Design review of an antibody Fv against an F5/8 type C domain-containing protein

The surface covered by the Fv took in a short target strand with its adjoining charged loop, a neighbouring strand, a nonpolar patch near the N-terminus and part of the C-terminal tail. The target was an F5/8 type C domain-containing protein from Nitrosopumilus sp., possibly just one domain of it.

Target sequence: MENNDHGSEINWVEVIKKEARGYNDIDLGEVQHIDKESITTQKGNINKDRFYIPKKFVQRFDGNTLWFTLTSEDLNLYKIDKDR

Starting Fv: VH: EVQLQESGPSLVKPSQTLSLTCSVTGDSVRSDERSWIRKFPGNKLEYMGYIDPFGGTEYHPSLKSRISITRDTSKNQYYLQLNSVTTEDTATYYCASNLLDVWGAGTTVTVSS VL: DIVLTQSPATLSVTPGDSVSLSCRASQSVSQLLHWYQQKSHESPRLLIKYALLRESGIPSRFSGSGSGTDFTLSINSVETEDFGMYFCQQSNDLISTFGGGTKLEIK

Here is the predicted structure of the unmutated complex.
Amino acid sequence: MENNDHGSEINWVEVIKKEARGYNDIDLGEVQHIDKESITTQKGNINKDRFYIPKKFVQRFDGNTLWFTLTSEDLNLYKIDKDR
Amino acid sequence: EVQLQESGPSLVKPSQTLSLTCSVTGDSVRSDERSWIRKFPGNKLEYMGYIDPFGGTEYHPSLKSRISITRDTSKNQYYLQLNSVTTEDTATYYCASNLLDVWGAGTTVTVSS
Amino acid sequence: DIVLTQSPATLSVTPGDSVSLSCRASQSVSQLLHWYQQKSHESPRLLIKYALLRESGIPSRFSGSGSGTDFTLSINSVETEDFGMYFCQQSNDLISTFGGGTKLEIK
């Protein structure tokens, strides 16, 4: 597998439970679920902060971290309300 | 733990609208993709559609003209509405979450004149 | 639509046998293929996700393999509680599809 910076296929099995980070090292937690067009990440165990992020924002997977191009300005657009 | 439970009528007449409710406990209904699946006589499963955390929906193409999935976050419930039913809609209906790792117990709906 | 074809339709075995259940997709689903067990009068139960990953609480005798179009669920040393229906499901499309199922029954 080549790196995914240029649209190469990611090995999605390896990505499950790995760290998820946005632009400038924004912590998105861990990868929980992957479907055709979206990736769900979750940060925390009790106050579960979840992000439902379109795959178009995936930059690369380096074996330890799935990196997204999601910026701090756009973060809240993809954050699921943490209120119950 | 997350739990899902279906409720609604067990008998619906042809041409009527089938309305089912899924009650969610242990999680917010908004926190995940929420799905409806049905199992026909003969053990065939069909994924009917889902509502996503932001209210977006996707539906099975064969049902798109007559299906609606909605939710009410204040009641922590989501809903299936299926219009213009026929006897071919007789099935056990399940609500389920995300990767389909949590399923309700299912509710059997018979469409009969 | 991605069609999932499961074979065999029925598999009759004695407890202690090891078995393999096949799921073939009409086009690649990458690793977005999941396996469920459904016993009589119960809801489906997730066994294996993403072709390879055993769900929490599932016995180690269950394992999955495959990628792309050819997938296998293996049960090493079948136990009496394992009899029932097994379904594969793909999530590569926005709207998932299921296989037709394999019935695992006592010989």
């Amino acid at each position: 597998m080549e790196n995914n910076d240029h649209g190469s296929e990611i090995n999605w099995v390896e990505v499950i439970k790995k760290e998820a980070r946005g632009y400038n090292d924004i912590d998105l937690g861990e990868v929980q679920h992957i479907d055709k067009e979206s990736i769900t990440t979750q940060k925390g165990n009790i106050n579960k902060d979840r992000f439902y992020i379109p795959k178009k924002f995936v930059q690369r997977f380096d074996g330890n971290t799935l990196w997204f191009t999601l910026t701090s300005e756009d973060l809240n657009l993809y954050k699921i309300d943490k209120d119950r | 733990e997350v739990q899902l439970q279906e409720s609604g009528p067990s008998l619906v007449k042809p041409s009527q609208t089938l309305s089912l409710t899924c009650s969610v406990t242990g999680d917010s209904v908004r926190s995940d993709e929420r799905s409806w699946i049905r199992k026909f006589p003969g053990n065939k499963l069909e994924y009917m559609g889902y509502i996503d955390p932001f209210g977006g929906t996707e539906y099975h193409p064969s049902l798109k003209s007559r299906i609606s999935i909605t939710r009410d976050t204040s009641k922590n419930q989501y809903y299936l509405q299926l219009n213009s039913v026929t006897t071919e809609d007789t099935a056990t209906y399940y609500c389920a979450s995300n990767l389909l790792d949590v399923w309700g117990a299912g509710t059997t709906v018979t469409v009969s004149s | 639509d991605i069609v999932l074809t499961q074979s065999p339709a029925t598999l009759s075995v004695t407890p202690g046998d090891s078995v393999s259940l096949s799921c073939r997709a009409s086009q690649s689903v990458s690793q977005l293929l999941h396996w469920y067990q459904q016993k009589s009068h119960e809801s489906p139960r997730l066994l294996i996700k993403y072709a390879l990953l055993r769900e929490s609480g599932i016995p180690s005798r269950f394992s999955g393999s495959g990628s792309g179009t050819d997938f296998t669920l293996s049960i090493n040393s079948v136990e009496t509680e394992d009899f029932g229906m097994y379904f594969c499901q793909q999530s590569n499309d926005l709207i998932s599809t299921f296989g037709g199922g394999t019935k695992l029954e006592i010989k």

All structures and changes in binding were predicted, and none was measured. Numbering runs sequentially along each chain, and residues without a VH or VL label are the target's. Each variant was built on and compared with the reference, the best design up to that point.

1. In the presence of VH S31G and VL D93S, predicted binding was enhanced, and this variant became the reference. In CDR-H1, VH Gly31 kept the backbone hydrogen bond to Arg50 but lost the serine's packing. In CDR-L3, VL Ser93 gave up a salt bridge with Lys36. New hydrogen bonds from VH Arg30 to the Arg84 backbone and from VL Gln31 to Asn11 may have outweighed these losses, though neither mutation could be credited alone.

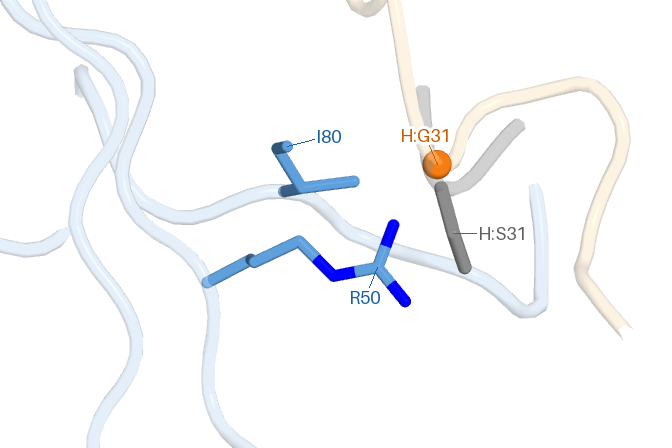
VH S31G near target Arg50 and Ile80, with the old side chain in gray, the new in orange and target residues in blue. In every panel, a dashed line is a polar contact in that particular model; the description keeps to bonds found in a majority of the models.

2. VL L32K with VL S93W left the Fv binding far less tightly in the prediction. VL Leu32, in CDR-L1, had packed against Asp35, while VL Ser93 had only grazed Lys36. The variant could not be placed reliably on the target, so burial of the lysine or crowding by the tryptophan remained guesses.

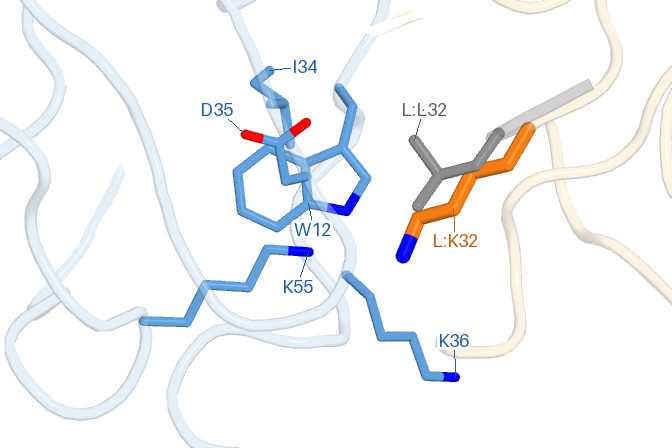
VL L32K with target Trp12, Ile34, Asp35, Lys36 and Lys55.

3. It seemed that VH S28M and VH F54L lowered the predicted affinity. VH Ser28 had packed on Lys82 and hydrogen-bonded to its backbone, whereas methionine made no lasting contact. In CDR-H2, VH Phe54 had lain against Tyr52, Tyr78 and Lys79, but leucine reached only Tyr52. Losing either the hydroxyl or the broad ring could have been responsible.

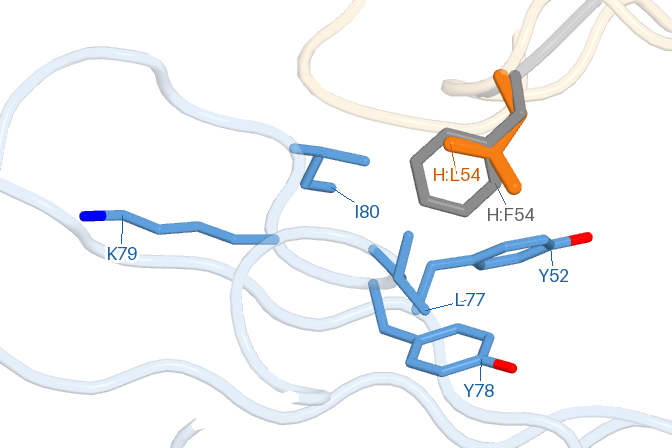
VH F54L with target Tyr52, Leu77, Tyr78, Lys79 and Ile80.

4. When VH D32N and VH L99Y were made, computed binding stayed put, and the reference was retained. VH position 32 only brushed Arg50 with either side chain. In CDR-H3, VH Tyr99 packed on His33 as leucine had and added a hydrogen bond to Thr40, with no net benefit to the pair.

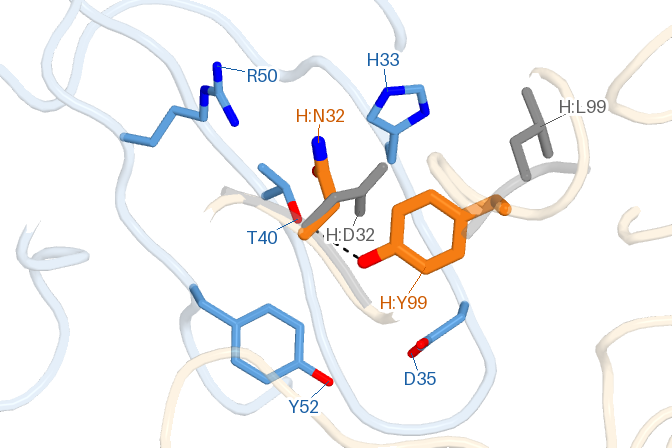
VH L99Y and D32N with target His33, Asp35, Thr40, Arg50 and Tyr52.

5. With VL S30N and VL Y50V present, modelled binding was diminished. VL Tyr50, in CDR-L2, had packed on Ile16 and Ile34 and hydrogen-bonded to the Ile34 backbone. Valine, short and without a hydroxyl, touched only Val13. VL position 30 lost merely a glancing contact with Trp12, so the tyrosine was the likelier source of the cost.

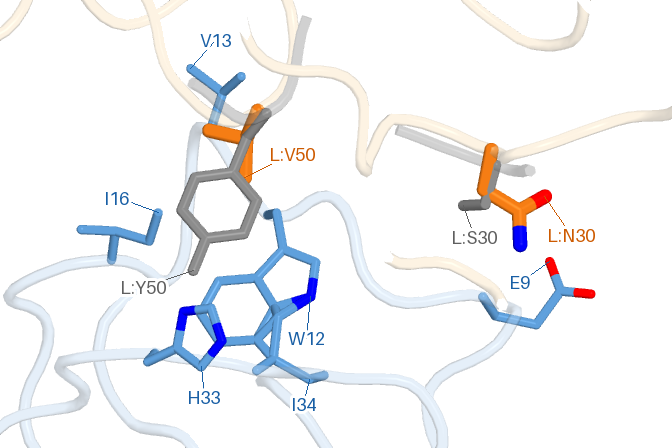
VL Y50V and S30N with target Glu9, Trp12, Val13, Ile16, His33 and Ile34.

6. VL Q31I and VL L52I were predicted to leave the Fv binding less tightly. VL Ile31 packed on Trp12 and Val13 but could not replace the glutamine's hydrogen bonds to Asn11 and the Trp12 backbone. VL Ile52 met Val13 as leucine had. The result suggested that the rim of this nonpolar patch needed a polar partner.

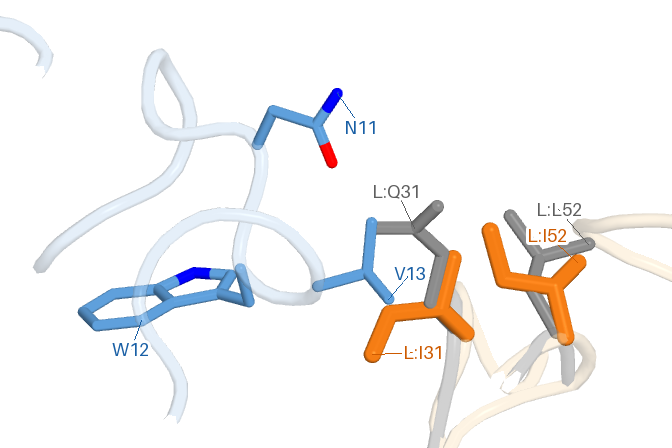
VL Q31I and L52I with target Asn11, Trp12 and Val13.

7. VH L99V and VL N92D seemed to leave the predicted affinity about where it was, and were not kept. Valine still packed on His33, while VL position 92 lost its backbone hydrogen bond to Lys36. Elsewhere VH Asp32 gained a hydrogen bond to His33, and others to the target's tail disappeared, perhaps evening out the balance.

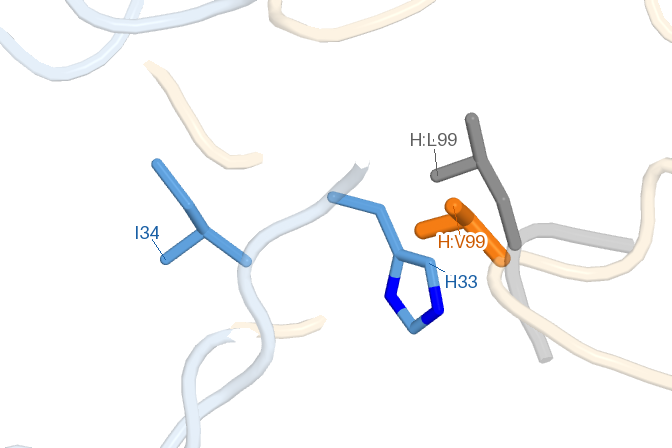
VH L99V with target His33 and Ile34.

8. On making VH S28Q and VH E33T, computed binding went down. Glutamine lost the serine's hydrogen bond to the Lys82 backbone. VH Glu33, in CDR-H1, had sat close to the like-charged Asp35 while packing on and hydrogen-bonding to Tyr52. Threonine removed that repulsion but scarcely reached Tyr52, so the pair apparently gave up more than it relieved.

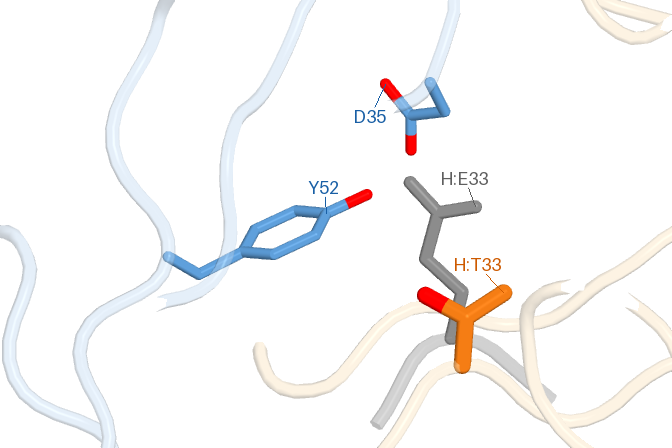
VH E33T with target Asp35 and Tyr52.

9. In the presence of VH D52N alone, predicted binding was essentially unaffected, and the reference stood. This CDR-H2 residue packed on target Tyr52 as either acid or amide, suggesting that its charge mattered little in this setting.

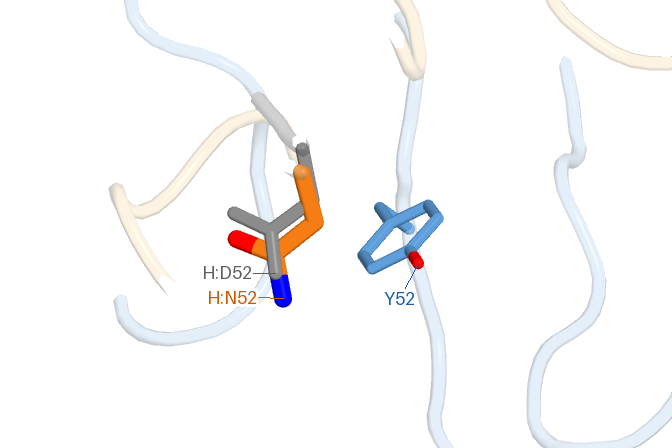
VH D52N with target Tyr52.

10. VH D101S left the modelled Fv binding about as tightly, and was not adopted. Neither side chain at this CDR-H3 position made a persistent target contact. Hydrogen bonds from VH to the backbone of Asp81, Lys82 and Arg84 vanished without evident cost, hinting that these tail contacts were loosely held.

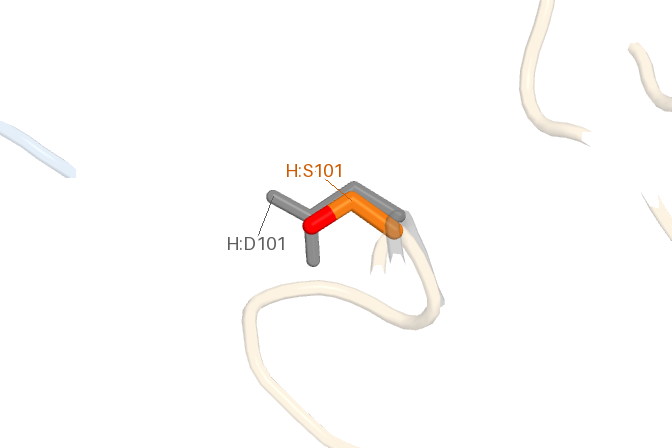
VH D101S, with no target residue near enough to draw.

11. It seemed that VH R30L with VH D52Y left the predicted affinity far lower. VH Arg30 had hydrogen-bonded to the backbone of Asp81 and Arg84, despite sharing the latter's charge, and VH Asp52 had packed on Tyr52. No dependable complex emerged. A bulky ring may not have fitted against target Tyr52, but the two mutations could not be separated.

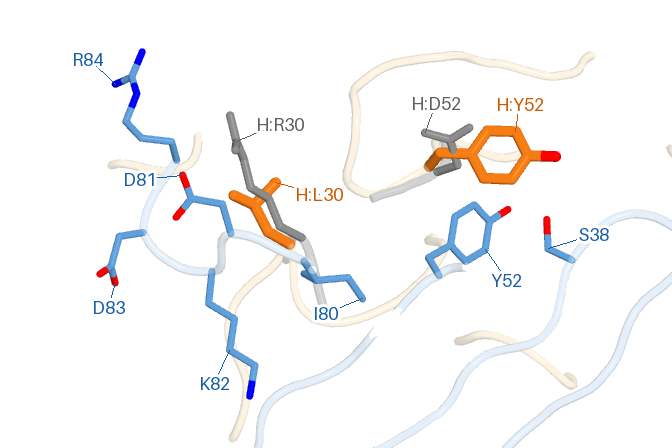
VH R30L and D52Y laid onto the earlier design's pose, with target Ser38, Tyr52 and Ile80 through Arg84.

12. When VH E33K was made alone, computed binding went up, and the variant became the reference. Lysine formed a salt bridge with Asp35, where glutamate had placed a like charge. Turning repulsion into attraction apparently more than repaid the loss of the glutamate's contacts with Tyr52 and of VH Leu99's packing on His33.

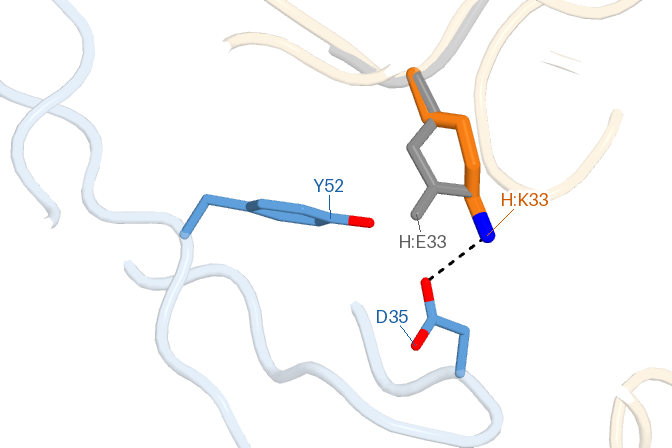
VH E33K with target Asp35 and Tyr52.

13. With VH D52N and VL S91D present, predicted binding was enhanced, giving a new reference. VH Asn52 still packed on Tyr52. In CDR-L3, VL Asp91 kept the backbone-to-backbone hydrogen bond with Lys36 and added packing on Asp35, while VL Leu32 gained contact with Ile34. VH Lys33 may have tempered the repulsion between the two aspartates. VH D52N had been neutral alone, which pointed toward VL S91D, but that test preceded VH E33K.

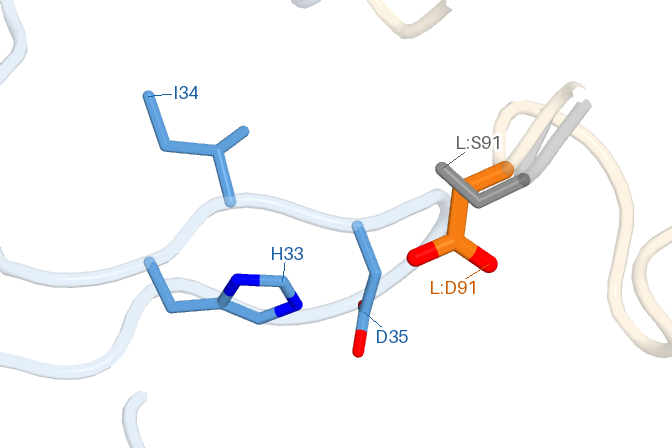
VL S91D with target His33, Ile34 and Asp35.

14. VH R30T and VL S93D were predicted to leave the Fv binding less tightly. VH Arg30 had by now only skimmed Ile80, Asp81 and Arg84, and threonine made a hydrogen bond to the Asp81 backbone. The restored VL Asp93 did not recover its salt bridge with Lys36. These contacts did not explain the decline.

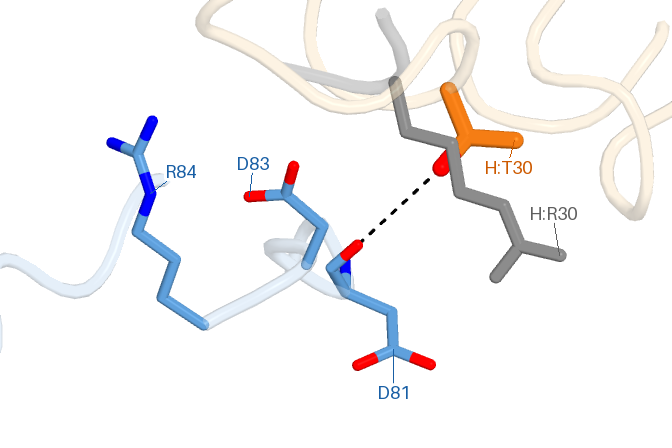
VH R30T with target Asp81, Asp83 and Arg84.

15. VH D27E and VL L32F seemed to lower the predicted affinity. Glutamate preserved the CDR-H1 salt bridge with Arg50. VL Phe32 kept the leucine's contact with Ile34 but exchanged Asp35 for Trp12. VH Phe54 also lost Ile80 and VL Tyr50 lost Val13, so the larger ring may have shifted the fit.

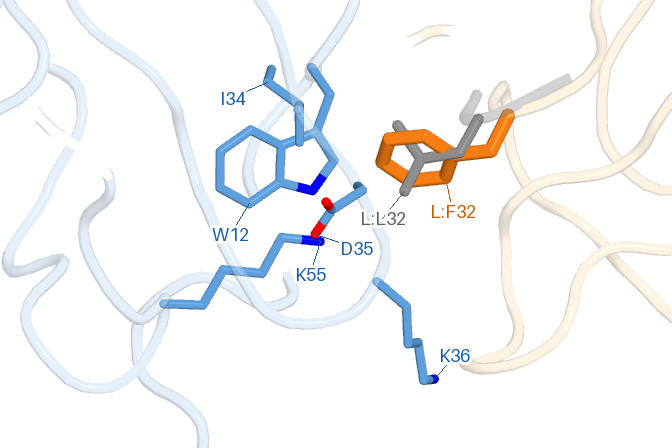
VL L32F with target Trp12, Ile34, Asp35, Lys36 and Lys55.

The best design overall was variant 13, carrying VH S31G, E33K and D52N with VL S91D and D93S. It was predicted to bind far better than the starting Fv, with moderate confidence in the modelled interface.

Final Fv: VH: EVQLQESGPSLVKPSQTLSLTCSVTGDSVRGDKRSWIRKFPGNKLEYMGYINPFGGTEYHPSLKSRISITRDTSKNQYYLQLNSVTTEDTATYYCASNLLDVWGAGTTVTVSS VL: DIVLTQSPATLSVTPGDSVSLSCRASQSVSQLLHWYQQKSHESPRLLIKYALLRESGIPSRFSGSGSGTDFTLSINSVETEDFGMYFCQQDNSLISTFGGGTKLEIK

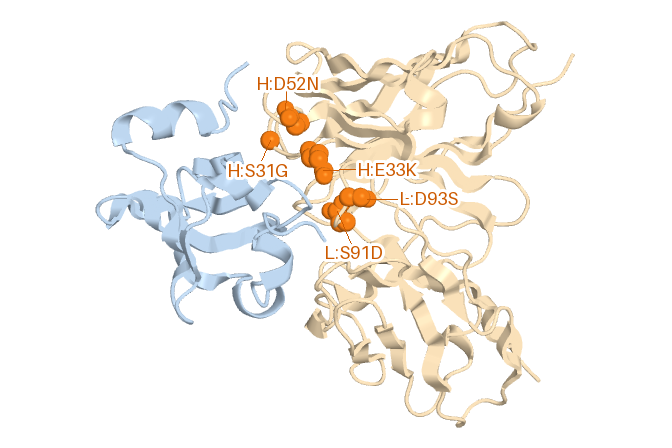
The final complex, with the target in pale blue, the Fv in pale orange and side chains differing from the start as orange spheres.

The predictions most clearly favored a positive side chain facing target Asp35, supplied by VH Lys33. The other preferences rested largely on paired mutations. The best design held an acid at VH 27 against Arg50, an aromatic ring at VH Phe54 across Tyr52 and Tyr78 to Ile80, and a small hydroxyl residue at VH 28 beside Lys82. The Val13, Ile16 and Ile34 patch favored VL Tyr50 flanked by leucines, with VL Gln31 supplying hydrogen bonds at its rim. VL Asp91 and Ser93 were favored in combination with other mutations, while VH 99 against His33 tolerated leucine, valine or tyrosine.

The predictions argued against an acid at VH 33 and against shrinking VH Phe54 or VL Tyr50. Replacements of VH Ser28, VH Arg30, VL Gln31 or VL Leu32 appeared only in variants predicted to bind more weakly, and large rings at VH 52 or VL 93 only in those that fared worst.